# Nanobody design against a Cytophagales copper ion binding protein

The target was a copper ion binding protein from Cytophagales, possibly just one domain of it, and the binder was a 113-residue nanobody. All structures were modelled, and every statement about binding is a prediction from those models, with nothing measured.

Target sequence: MIDLKVSDWPGQSDIFQTVEFQTIELPVKGMTCSGCESHVTHAVGELAGVKEVKASYEKGNAIVKYDPDKVEKDKIVEAINKTGYKVVEKPNNQ

Starting nanobody: EVQLVESGGGVVQPGGSLRLSCVASRIDFSENNMAWYRQTPGNQRDWLATIDTDGDTHYADSVKGRFTVSRDNAKNTVYLQMNSLRPEDTALYYCRDNFDDYWGQGTLVTVSS

Co-folded model of the target and the binder:
């Protein structure tokens, strides 16, 4: 079966550990300029398995597309926090 | 299999310039962020520059203003233009596909009189 699902899409679900990209939005405090965005983008983007990072100081967030089999969400959060900016804990903090 | 091949390294005097190239096979660069790193003996690899899929560039403070990263997606190639070279820039320089965590074998740059 040379179908599109097995060969064309993120991974193969039945035969191997398949790759499905996840997209998360992480609220990030402390970014005040475009240089801050670049710092977050580099820190997250150097993690293996991260496909795309869009950090915005204007929105106060980072939107990250990643392969959960290569990198965990917690590692992404940790990478942002190491930059000196802070991922805001969601519901129980606000 | 993915293969990244760096070239353009060599010996240059302080204040000189070099242009490094990184050519990939079996991947399409246009969909991946690409980066340059360097390593001296006994040390971890240091990040230098990243170029995103949309052409945005980011630099480590130690090289900002001296190094310029660029890409030519039609040639599946990433470049690093290095100006105002210093002896401390002597290192093995690596190209990396960040998403796949794939590294080239490196090209040696020696800045020495």

The starting nanobody found no reliable placement on the target. Each round made substitutions in the template, meaning the best design so far. Numbering runs sequentially along each chain rather than by an antibody scheme, and residues are the nanobody's unless marked as the target's.

## Round 1

D54H/N98Q, in CDR2 and CDR3, gave a poorer predicted binder. Neither it nor the template docked convincingly, so no contacts could explain the difference.

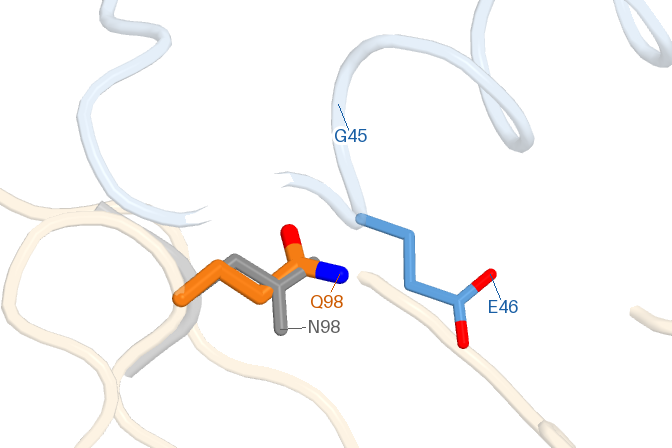
N98Q near target Gly45 and Glu46, with the old side chain gray, the new one orange and target residues blue. Dashes in these pictures mark polar contacts in a single prediction; the discussion ignores those that don't recur across predictions.

## Round 2

T53L/H58I, both in CDR2, brought a large predicted gain and became the template. A defined pose appeared, with Leu53 against Glu52 on a target strand and Ile58 against the target's helical Ser38, Thr41 and His42. Nonpolar side chains probably suited these spots by covering the carbon portions of polar residues, though neither substitution was tested alone.

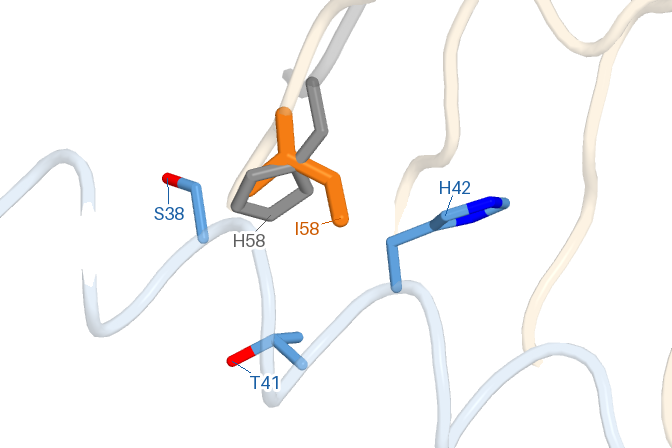
H58I with target Ser38, Thr41 and His42.

## Round 3

I58N/F99Y/D101R was a much poorer predicted binder and had no dependable pose. In the template, CDR3's Phe99 lay among target Phe21, Gly49, Val50, Lys51, Asp67 and Lys70, with a backbone-to-backbone hydrogen bond to Gly49, while Asp101 grazed target Ala48. Making the packing residues 58 and 99 more polar may have hurt, as may the charge reversal at 101.

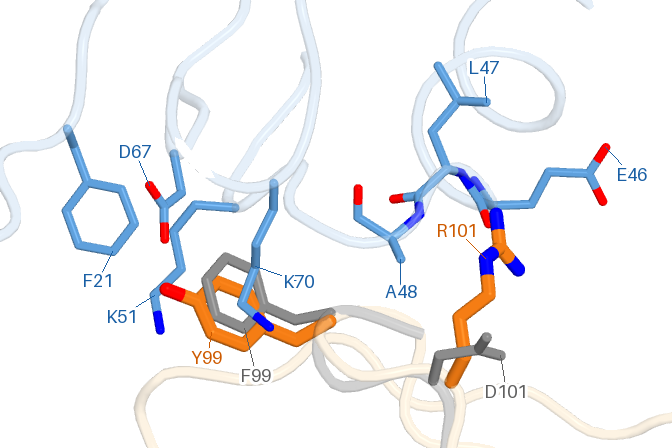
F99Y/D101R laid onto the template's pose, near target Phe21, Ala48, Asp67 and Lys70.

## Round 4

A large predicted loss followed L53Y/N98E/F99M. The pose dissolved, taking with it the packing of Leu53 and Phe99 and Asn98's hydrogen bond to the backbone of target Gly45. An acid near target Glu46 could have been repelled, but the three effects were inseparable.

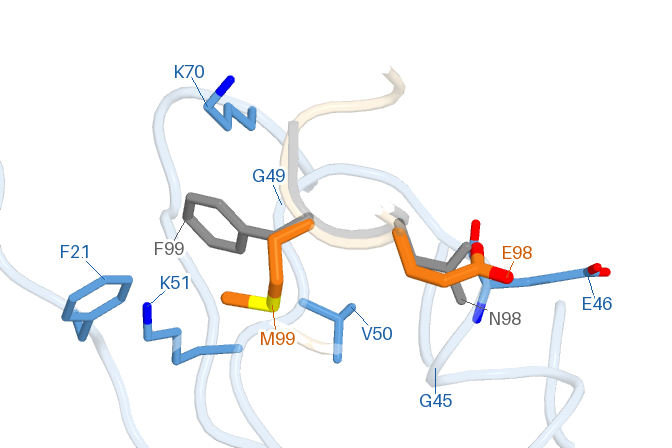
N98E/F99M laid onto the template's pose, near target Phe21, Gly45, Glu46 and Lys51.

## Round 5

T50R, in CDR2, was a predicted loss. Thr50 had made no consistent contact, whereas Arg50 packed on target Gly45 and hydrogen-bonded to its backbone. CDR1's Asn33 also gained a bond to the backbone of target Lys51. However, Leu53 came off target Glu52, which perhaps outweighed the additions.

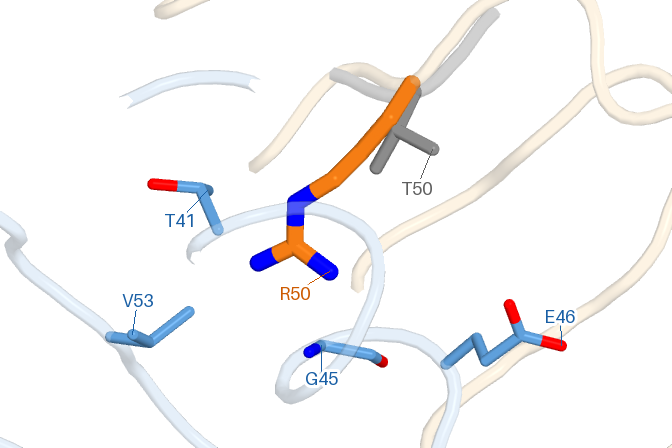
T50R with target Thr41, Gly45, Glu46 and Val53.

## Round 6

D101E made a far poorer predicted binder, with no settled pose. Asp101 had only brushed target Ala48, and glutamate keeps the charge while adding one methylene. The contacts did not account for so large an effect.

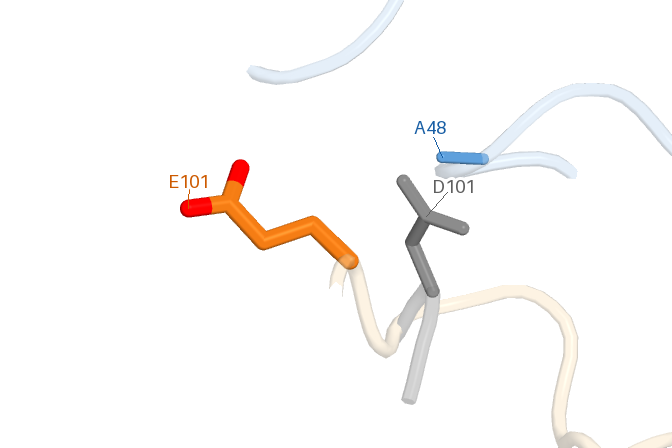
D101E laid onto the template's pose, beside target Ala48.

## Round 7

With L53F/R96K, the predicted loss was large and the docking became uncertain. Leu53 had rested on target Glu52, and CDR3's Arg96 had hydrogen-bonded to the backbone of target Glu46. The rigid ring may have fitted badly, or lysine may have lacked arginine's reach and hydrogen-bonding geometry.

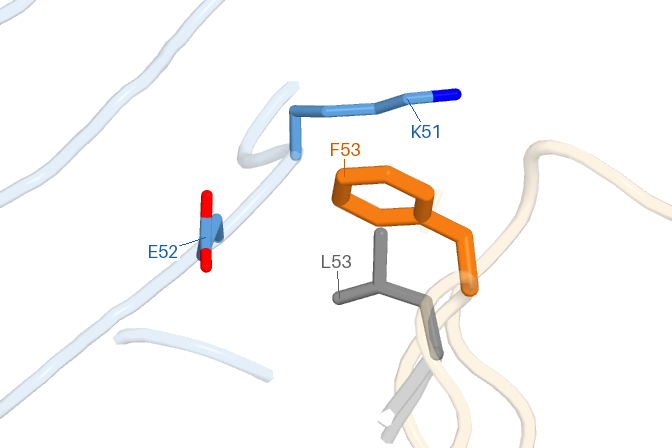
L53F with target Lys51 and Glu52.

## Round 8

I58L/N98Y was a far poorer predicted binder. No reliable pose remained to support the helix packing at 58 or the bond from 98 to target Gly45. Leucine branches differently from isoleucine and tyrosine is much bulkier than asparagine, so either could have spoiled the fit.

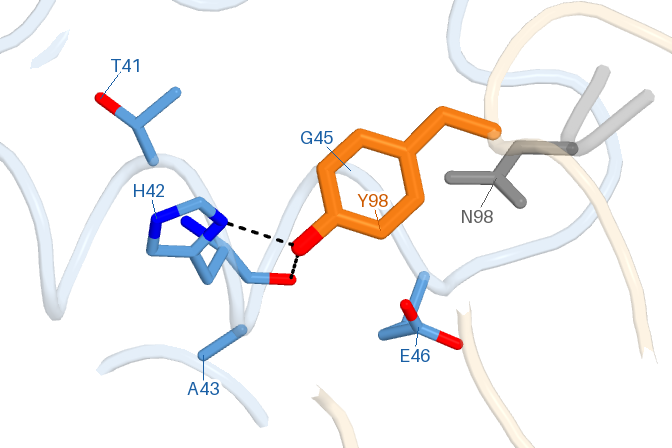
N98Y with target Thr41, His42, Gly45 and Glu46.

## Round 9

R96K/N98D produced a large predicted loss, again without a trustworthy pose. Both original residues had hydrogen-bonded to the target helix backbone, at Glu46 and Gly45 respectively. Aspartate lacks asparagine's donor group and brings negative charge toward target Glu46, a plausible cost, although Lys96 could also have been responsible.

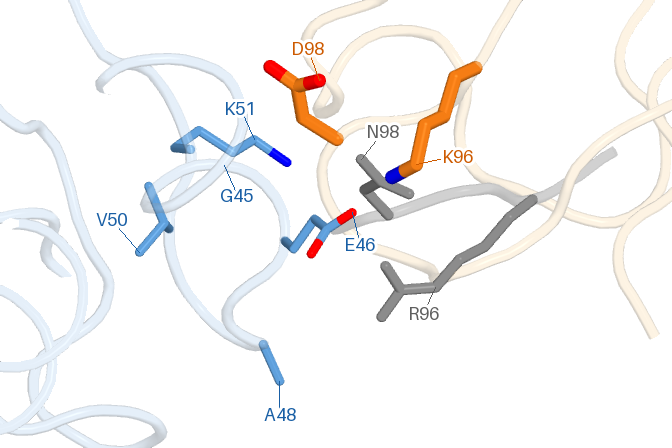
R96K/N98D with target Gly45, Glu46 and Ala48.

## Round 10

D54H alone gave a better predicted binder and was carried forward. Asp54 had formed a salt bridge with target Lys54 but also sat close to the like-charged target Glu52, which His54 touched only lightly. Relief of that repulsion apparently outweighed losing the salt bridges from both Asp54 and Asp56 to target Lys54.

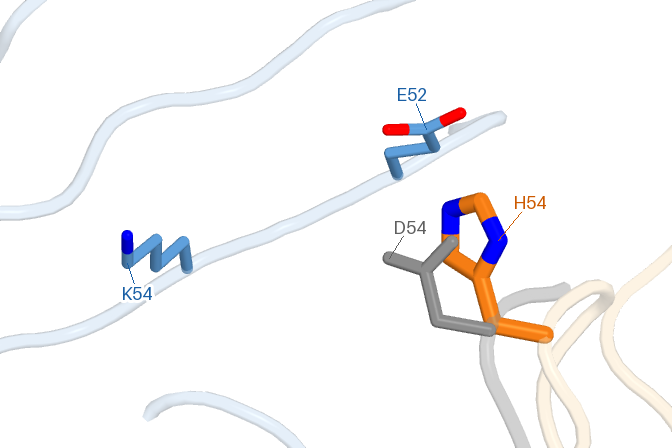
D54H with target Glu52 and Lys54.

## Round 11

For I58V/F99M the result was a large predicted loss. Val58 only skimmed target Ser38, where isoleucine had also covered Thr41 and His42. Met99 kept the backbone bond to target Gly49 but no longer packed on target Val50, Asp67 or Lys70, and Asn32 lost a hydrogen bond to target Lys51. New salt bridges, from Glu31 to target Lys51 and Asp100 to target Lys70, seemingly could not replace the lost packing.

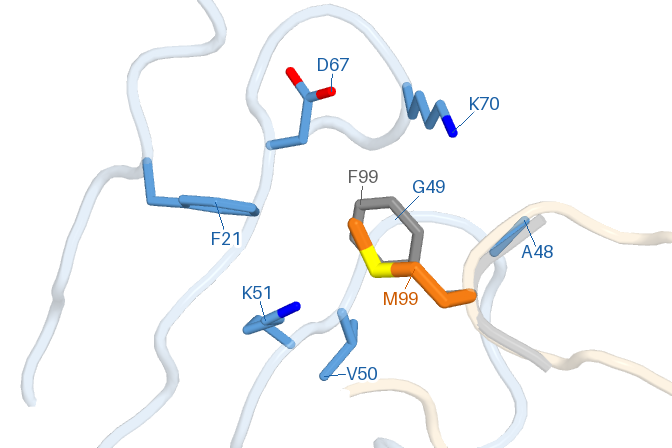
F99M with target Phe21, Gly49, Val50, Lys51, Asp67 and Lys70.

## Round 12

N98Q by itself was a much poorer predicted binder. Gln98 still packed on target Glu46 but missed the bond Asn98 had made to the backbone of target Gly45. Asn33 also lost its bond to that backbone, and framework Tyr37 its bond to target Glu46. In this template, the longer amide appeared to unsettle the surrounding network.

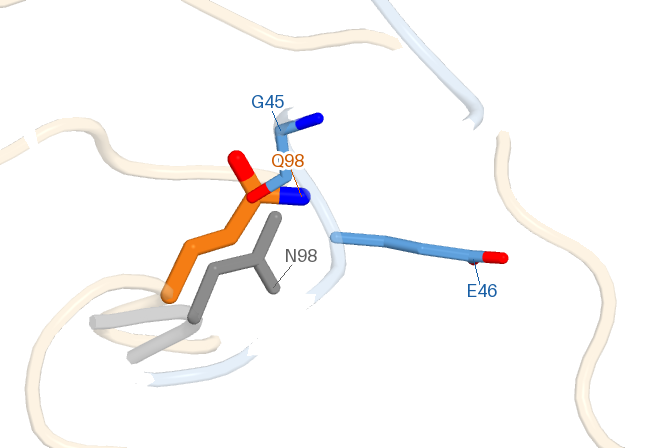
N98Q with target Gly45 and Glu46.

## Round 13

T50R, now alongside His54, was a predicted loss. A faint contact with target His42 gave way to faint ones with target Thr41, Gly45 and Val53. Asn33 switched from the backbone of target Gly45 to that of Val50 and Lys51, and Asp100 gained a salt bridge to target Lys70. These exchanges did not clearly explain the decline.

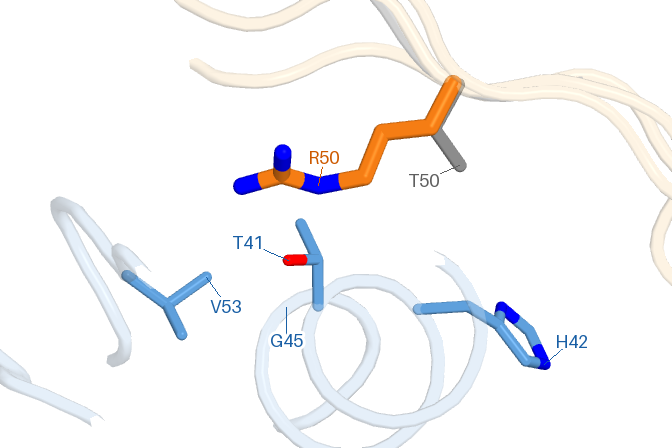
T50R with target Thr41, His42, Gly45 and Val53.

## Round 14

T50R/N98Q/D100N delivered a predicted gain and became the template. Arg50 and Asn33 behaved as in round 13, but Gln98 now hydrogen-bonded to both the Gly45 backbone and Glu46 of the target. Tyr37 gained packing on target Glu46, while Asp101 loosened from target Ala48. In CDR3, Asn100 grazed target Lys70 just as aspartate had.

T50R and N98Q had each been a predicted loss on this same template. Asn33's move may have made room for glutamine at target Gly45, or removing the charge at 100 may have mattered. D100N was never tried alone, so the credit belonged to the combination.

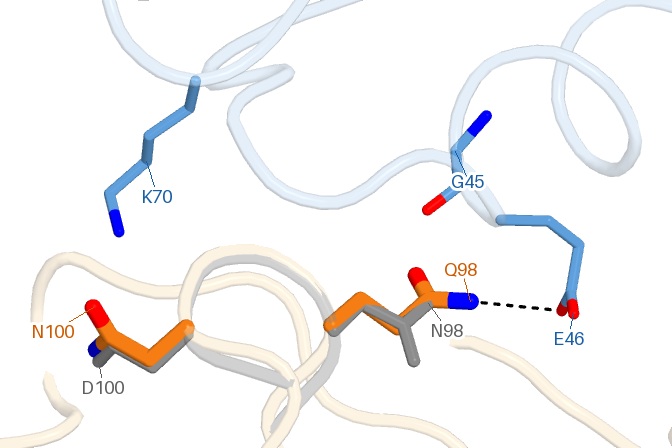
N98Q/D100N near target Gly45, Glu46 and Lys70, with the previous binder laid onto the new pose.

## Round 15

N32M/F99Y/D101I was a far poorer predicted binder, and its pose shifted. In CDR1, Met32 gave up asparagine's light contact with target Lys51. Tyr99 kept most of phenylalanine's contacts except target Asp67, and Ile101 packed on target Ala48. The move probably cost more than that packing offered, since Arg96's salt bridge and Tyr37's packing with target Glu46 disappeared, along with Asn33's bond to target Val50.

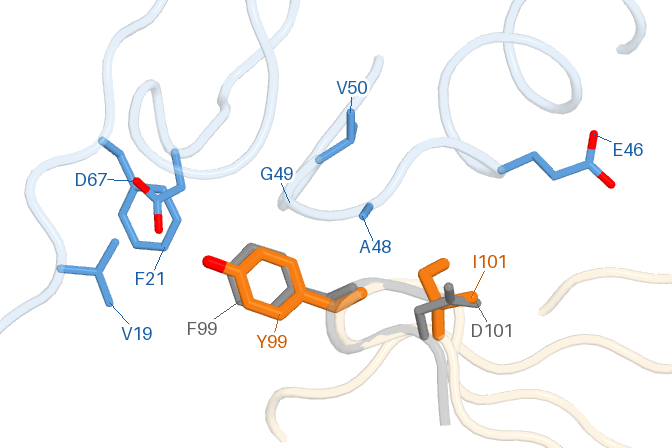
F99Y/D101I with target Phe21, Ala48, Gly49, Val50 and Asp67.

## Round 16

Q98G caused a large predicted loss. Without a side chain, residue 98 lost its bonds to target Gly45 and Glu46 and merely brushed the target loop at Leu47, Ala48 and Gly49. Tyr37's packing and Arg96's salt bridge with target Glu46 went too, suggesting that glutamine had steadied its neighbours.

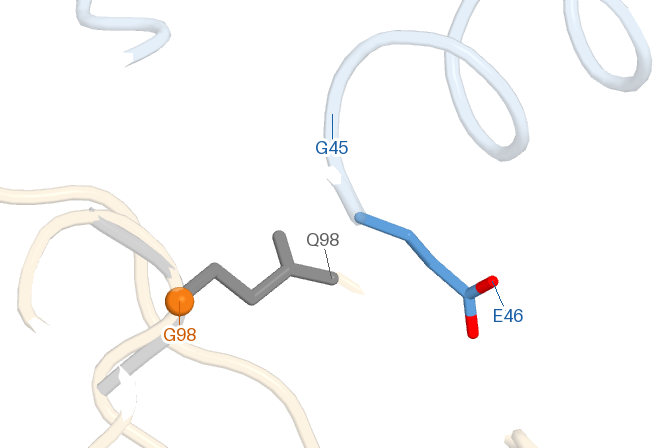
Q98G with target Gly45 and Glu46.

## Round 17

I58D yielded a much poorer predicted binder. Aspartate made only glancing contact with target Ser38 and Thr41 and none with His42. Further away, the bonds from Asn33 to target Val50 and Gln98 to target Glu46 broke. A short, charged side chain seemed unable to hold the helix as isoleucine had.

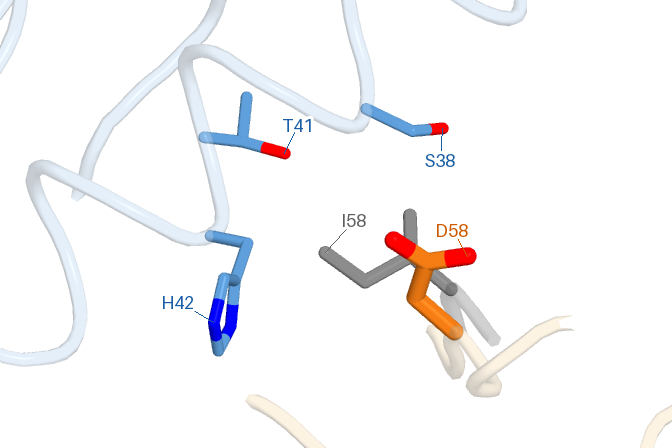
I58D with target Ser38, Thr41 and His42.

## Round 18

L53N/F99A led to a large predicted loss and left no credible pose. Asparagine replaced the nonpolar contact with target Glu52, and alanine removed the ring lying between target Phe21 and Lys51. Lost packing was the likely cause, in unknown shares.

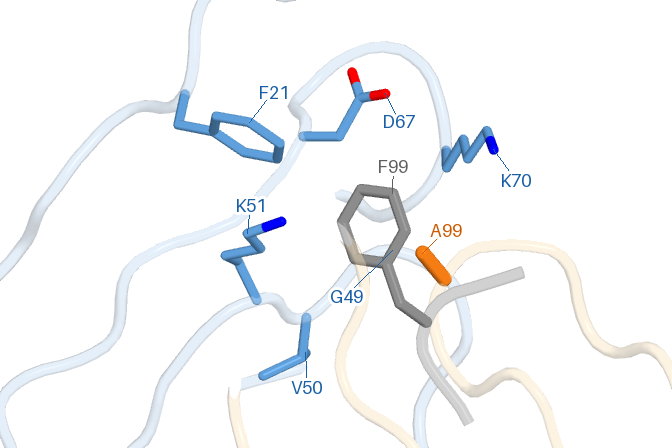
F99A with target Phe21, Gly49, Val50, Lys51, Asp67 and Lys70.

## Round 19

R50W was a far poorer predicted binder. Trp50 packed on target Thr41 and Gly45, which arginine had only skimmed, and Gln98 gained contacts from target Gly45 to Leu47. Yet Tyr37 lost both its bond and its packing with target Glu46, and Ile58 came off target Ser38. The bulky ring may have gained its place by displacing more useful contacts.

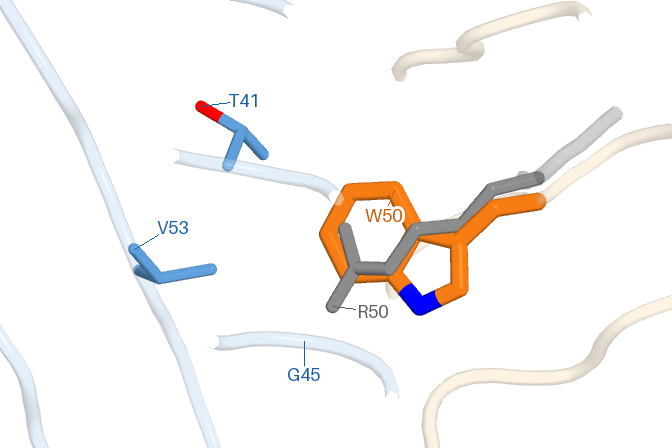
R50W with target Thr41, Gly45 and Val53.

## The best design and what the target favored

The best design came from round 14 and carried T50R/T53L/D54H/H58I/N98Q/D100N. It was a far better predicted binder than the start, with a confidently modelled interface.

Final nanobody: EVQLVESGGGVVQPGGSLRLSCVASRIDFSENNMAWYRQTPGNQRDWLARIDLHGDTIYADSVKGRFTVSRDNAKNTVYLQMNSLRPEDTALYYCRDQFNDYWGQGTLVTVSS

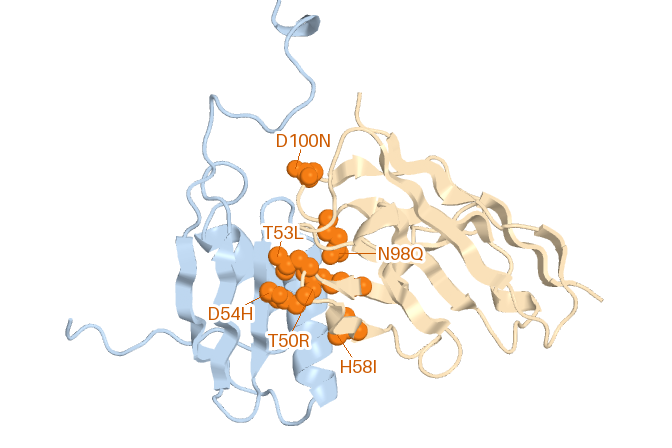
The whole final complex, with the target pale blue, the binder pale orange and side chains that differ from the start as orange spheres.

The predictions favored nonpolar packing at three places. Ile58 covered target Ser38, Thr41 and His42, with framework Trp47 also on His42. Leu53 lay on target Glu52, and Phe99 filled the site lined by target Phe21, the Gly49 to Lys51 stretch, Asp67 and Lys70. Every variant replacing Ile58, Leu53 or Phe99 fared worse, though only I58D was tested alone.

Between these, the models favored polar side chains of the right reach. Tyr37, Arg96 and Gln98 converged on target Glu46, with Gln98 also bonding to the backbone of target Gly45. In CDR1, Asn33 bonded to the backbone of target Val50 and Lys51, and Glu31's backbone to Lys51. Position 98 suited an amide: asparagine, or glutamine when accompanied by Arg50 and Asn100. At 54, histidine, which ended up packing on and hydrogen-bonding to target Glu52, was preferred to an acid.

The predictions argued against negative charge at 54 or 58, glycine at 98, tryptophan at 50 and lengthening Asp101 to glutamate. Added contacts tended not to pay when they came at the expense of the helix packing or the network around target Glu46.